Shaping a minibinder against a bacterial epimerase

The starting design was a 67-residue minibinder that laid its first strand alongside a strand of the target, a bacterial dTDP-4-dehydrorhamnose 3,5-epimerase. The structures and binding outcomes we will look at were all computed, and none was measured.

Target sequence: MGFKKISHKNIALPKKTKLYRQTYEKVEGIQNVHILKANTFADDYGGWFKETLRLDGQGFNVALKELGVSFRMIQANTSFLAPKTKRFWHIHPTQNEIWTTNGTILLGLIDYRPESVSYQTKMKVVLSADKCIYIPAGVAHGFMNPTQDFVTINYFTDQFFVANENTQECRIDPETVPFDFVKPELM

Starting binder: MDREVIEAVLEQISDLLSPENLQKVREVLEAQEGDKIITVHAPPGDPDVTVAVFTEDGILLKVLVLG

Binder residues K36, I38, V40 and A42 made backbone hydrogen bonds along target K18 to Q22, while the first helix covered target L19 and R21. One binder loop brought D46 and D48 to target K131, and another set L60 against target P146. This design was our first lead.

We began with K36I+I38F+F54K, which was predicted to make the binder far less potent. Binder K36 and I38 had paired with the target strand, and F54 had rested against target L106 and V182. The variant could not be placed reliably. A charge on that greasy patch may have hurt, but the mutations were not tested separately.

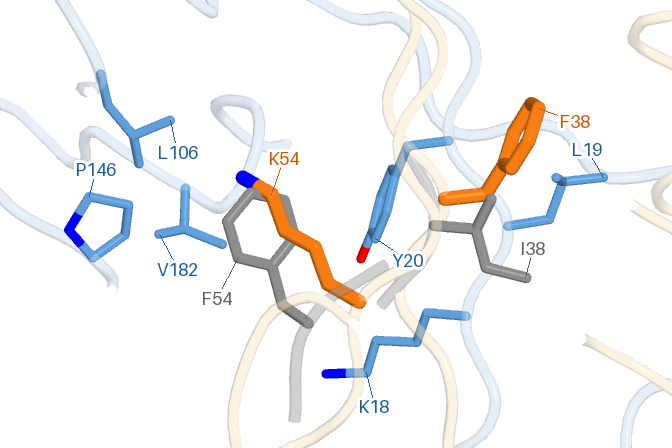
I38F and F54K, laid onto the earlier pose near target K18, L19, Y20, L106 and V182, with old side chains gray, new ones orange and target residues blue. Dashes in these pictures mark polar contacts in a single prediction; the discussion ignores those that don't recur across predictions.

According to the structural model, P43I+V63S left binding about the same. Isoleucine kept the proline's contacts with target Y24 and I35 and added V125, while position 63 only grazed the target either way. The lead stayed.

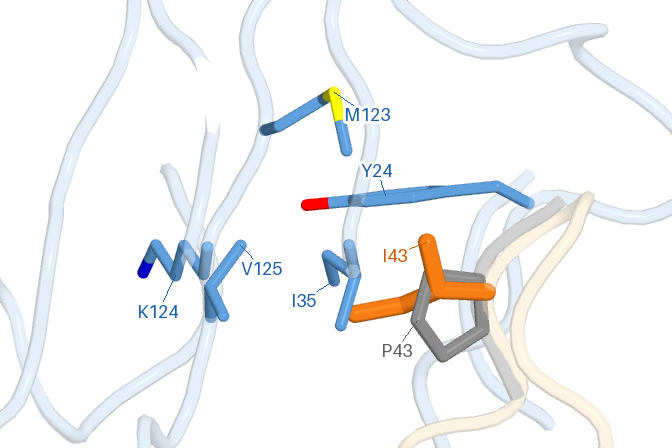
P43I beside target Y24, I35 and V125.

With the current lead as the baseline, Q12R kept predicted affinity roughly level and was set aside. Like glutamine, arginine touched target I6, I11 and L19 and kept a hydrogen bond to R21 involving the backbone.

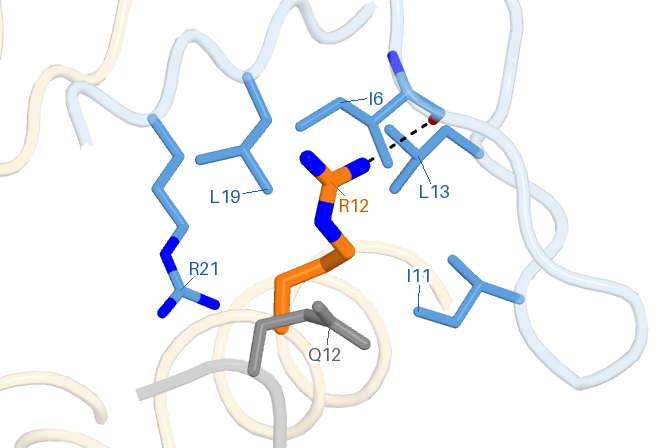
Q12R among target I6, I11, L19 and R21.

The modelled interface for G58E was likely better than the current lead's. Glycine had hardly reached the target, whereas glutamate leaned on target V182 and formed a salt bridge with K183. Those gains apparently outweighed the nearby negative charge of target D180 and the loss of binder I37's contacts with V182 and K183. This became the lead.

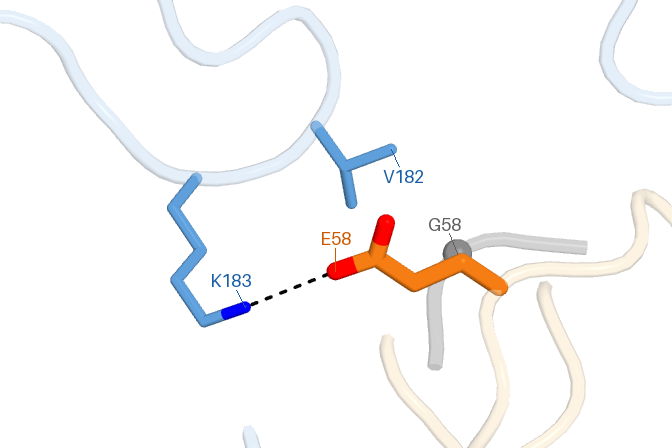
G58E next to target V182 and K183.

Next came D46N+E56K+D57L, expected to leave the binder far less potent. Binder D46 had touched target I35 and formed a salt bridge with K131, while E56 and D57 only brushed target lysines. No dependable pose emerged. Stripping acids from beside these lysines is a plausible cause.

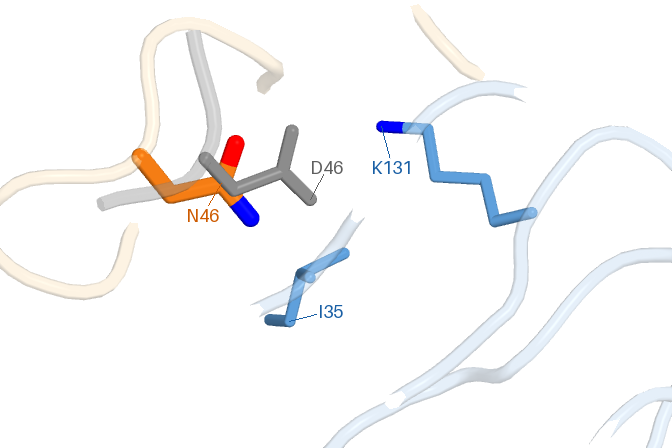
D46N, laid onto the earlier pose, with target I35 and K131.

In the model, E7S left binding essentially unaffected. Neither side chain at this helix position made lasting contact with the target, and we kept the lead.

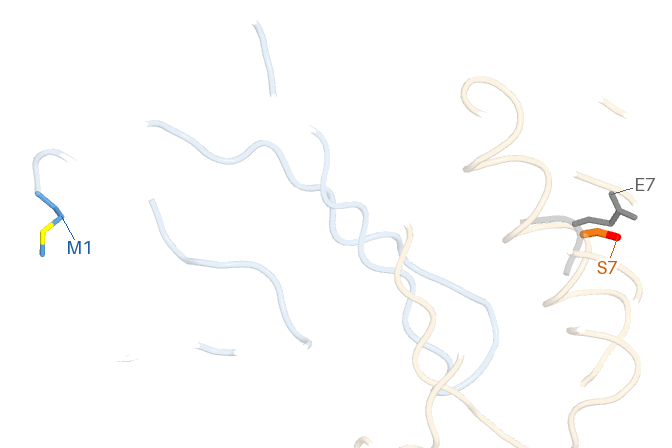
E7S shown with target M1.

Against that baseline, H41E+A42Q+E58I lowered predicted affinity sharply. Binder H41 had lain against target K124 and V126, A42 had paired with the backbone of Q22, and E58 had bridged to K183. With no trustworthy pose for the variant, we cannot say which change mattered.

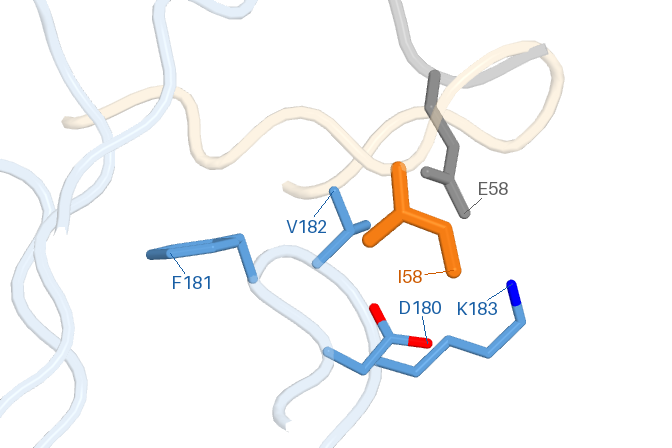
E58I, laid onto the earlier pose, near target D180, V182 and K183.

For A8M+P43Y, the computed interface was likely better than the current lead's. Methionine reached target L13 and P14, where alanine had made no stable contact. Proline had touched only target I35 in this lead; tyrosine added Y24, V125 and a hydrogen bond to the backbone of V126. Either larger side chain could have helped by covering more surface, and both were carried forward.

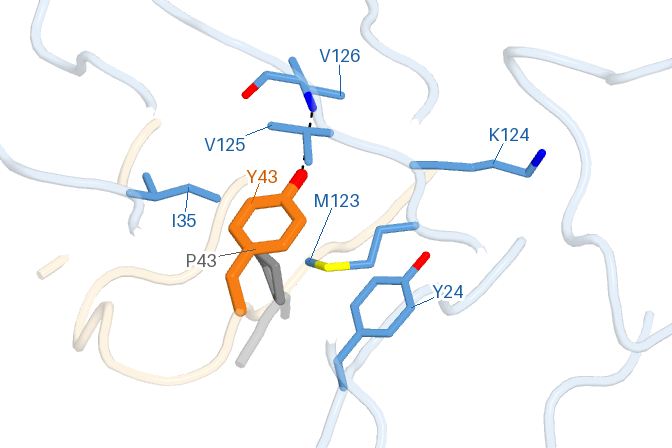
P43Y with target Y24, I35, V125 and V126.

The following step, P44R+D46H, was predicted to render the binder much less potent. Where proline had rested on target Y24, arginine bonded to its backbone and reached E25 and K26. Histidine touched target I35, K37 and K131. However, both binder D46 and D48 lost their salt bridges to K131, and although D48 found K37, the new contacts seemingly did not compensate.

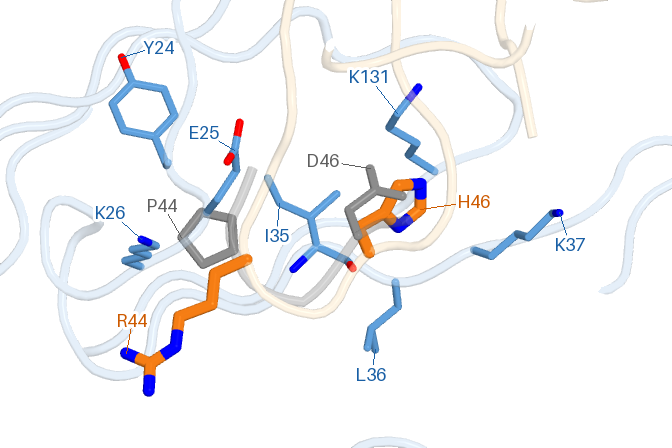
P44R and D46H near target Y24, E25, K26, I35, K37 and K131.

According to the model, P47A+D48Y greatly decreased binding. Position 47 had no persistent contact before or after. Tyrosine at 48 lay against target K37 but gave up the aspartate's salt bridge with K131, which suggested that this charge pair mattered despite the nearby target D130.

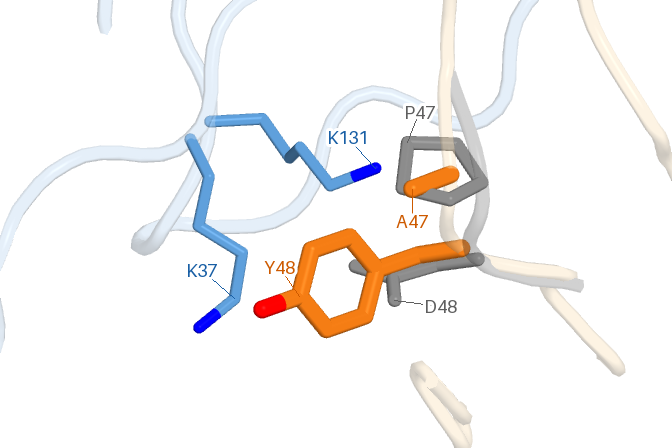
P47A and D48Y beside target K37 and K131.

Relative to the current lead, D48Y+E58Y+L60I lowered predicted affinity steeply. Binder position 48 again lost target K131. Tyrosine at 58 traded the K183 salt bridge for a hydrogen bond to target D180, and isoleucine at 60 held target P146 and T147 but lost T104. Any of these could have contributed.

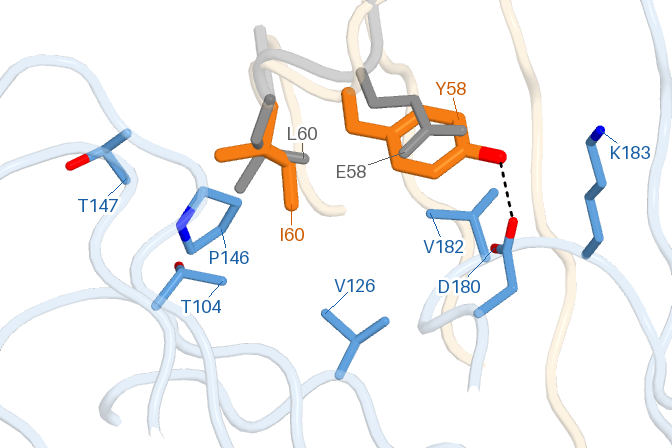
E58Y and L60I with target T104, P146, T147, D180, V182 and K183.

The predicted interface for D15Q+V40L was likely worse than the current lead's. Leucine preserved valine's backbone bonds to target Y20 and Q22. Glutamine, being neutral, lost the salt bridge to target R21, and binder L16 also slipped off that arginine. A looser hold on R21 is the natural reading.

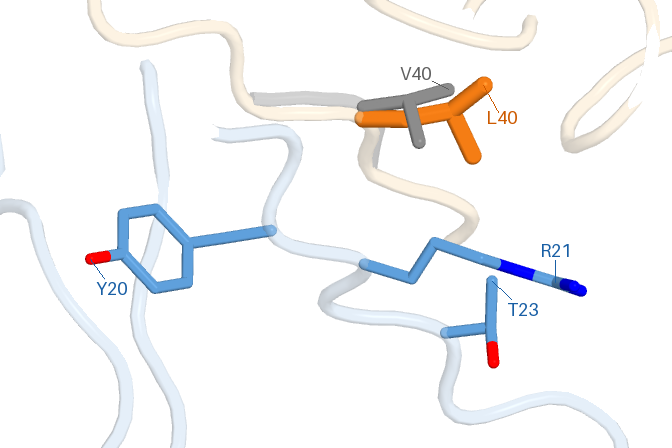
V40L alongside target Y20, R21 and T23.

I13M+L60F was then expected to make the binder far less potent. Methionine lost isoleucine's contact with target L19, as did binder V9, while phenylalanine kept all of leucine's partners. That points tentatively to a disturbed fit of the helix, though the contacts hardly explain so large a drop.

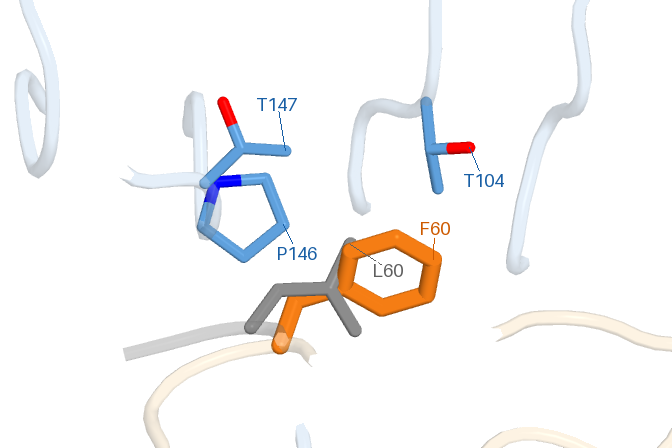
L60F against target T104, P146 and T147.

In the structural model, Q12R+H41N+Y43P increased binding. Arginine kept glutamine's contacts. Histidine had leaned on target Q22 and V126; asparagine kept Q22 and used its amide to hydrogen-bond with Y24 and the backbone of K124. The restored proline retained target Y24 and V125 but gave up I35 and the V126 bond, while binder P44 gained target V27 and E28. Since Q12R alone had been neutral, the gain probably arose around positions 41 and 43. All three mutations entered the lead.

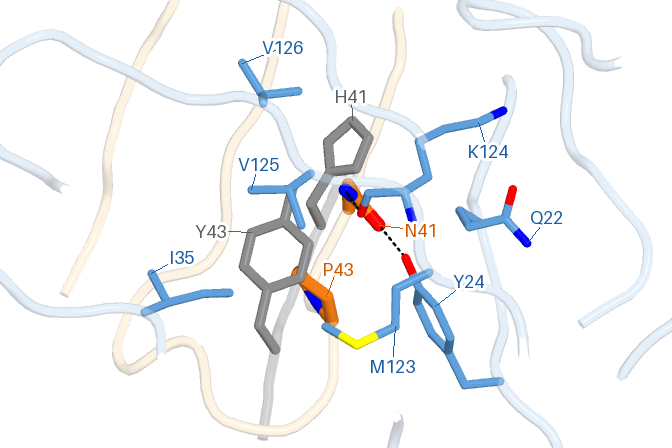
H41N and Y43P among target Q22, Y24, K124, V125 and V126.

From this new baseline, R12V kept predicted affinity about level. Valine preserved both the contact with target L19 and the bond to R21, so position 12 appeared to need neither length nor charge. The lead kept arginine.

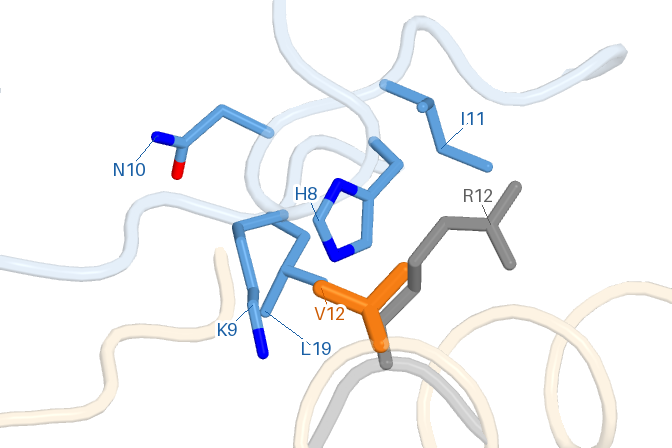
R12V near target I11 and L19.

The modelled interface for D48G was likely far worse than the current lead's. Aspartate had formed salt bridges with target K37 and K131, and glycine made no lasting contact. This mutation stood alone, and together with the tyrosine variants it argued that the acid anchored the loop, although glycine may also have loosened the backbone.

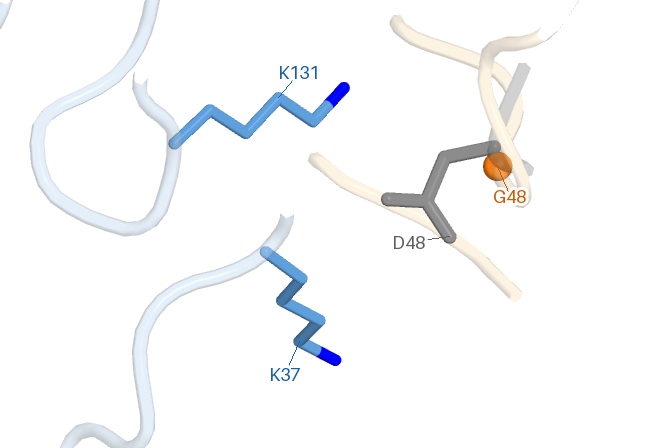
D48G with target K37 and K131.

M8L+K36Q+T50I was predicted to render the binder much less potent. Leucine touched target L13, which methionine no longer reached, and isoleucine sat against target V126 as threonine had. Glutamine kept the backbone pairing with target K18 but lost the bond to T17, and binder V40 drifted off target R21. These modest shifts do not clearly account for the result.

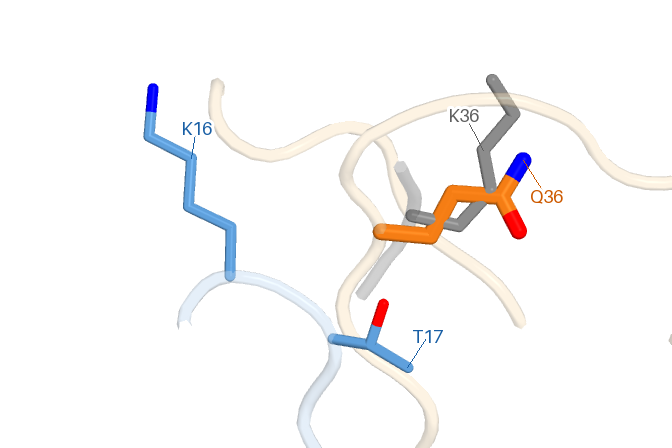
K36Q beside target K16 and T17.

The best design overall was therefore the lead formed by Q12R+H41N+Y43P. It differed from the start by A8M+Q12R+H41N+G58E and was predicted to bind far better, with a confidently modelled interface.

Final binder: MDREVIEMVLERISDLLSPENLQKVREVLEAQEGDKIITVNAPPGDPDVTVAVFTEDEILLKVLVLG

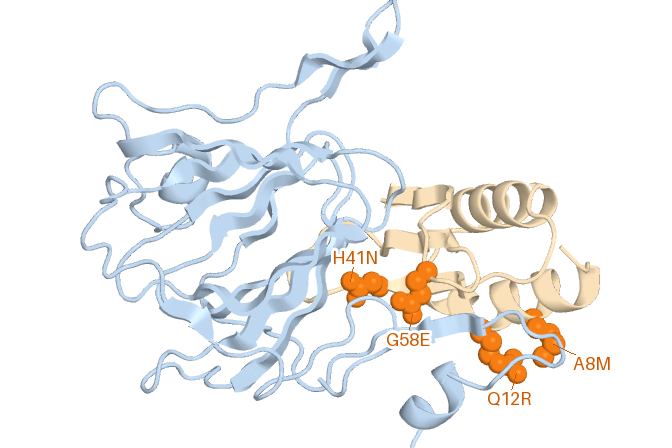
The final complex, with the target pale blue, the binder pale orange and the side chains that differ from the start as orange spheres.

So what does this target want? The predictions favor a binder strand, positions 36 to 40, paired with target K18 to Q22. They favor nonpolar side chains around it: V9, I13 and I38 on target L19, F54 on L106 and V182, and L60 by T104, P146 and T147. The best combination also had a small amide at 41 bonding to target Y24 and K124, with prolines at 43 and 44 against Y24.

The predictions also favor acids facing the target's basic residues. The clearest case was binder D48 at target K37 and K131, with less direct support for D46 at K131 and D15 at R21. Glutamate beat glycine at 58, though in the final model it touched target V182 and bonded to K84 without the K183 salt bridge. Positions 7 and 12 tolerated change. The things to avoid, by these predictions, are removing those acids, even in exchange for more surface contact, and probably crowding the paired strand or putting charge on the nonpolar patches.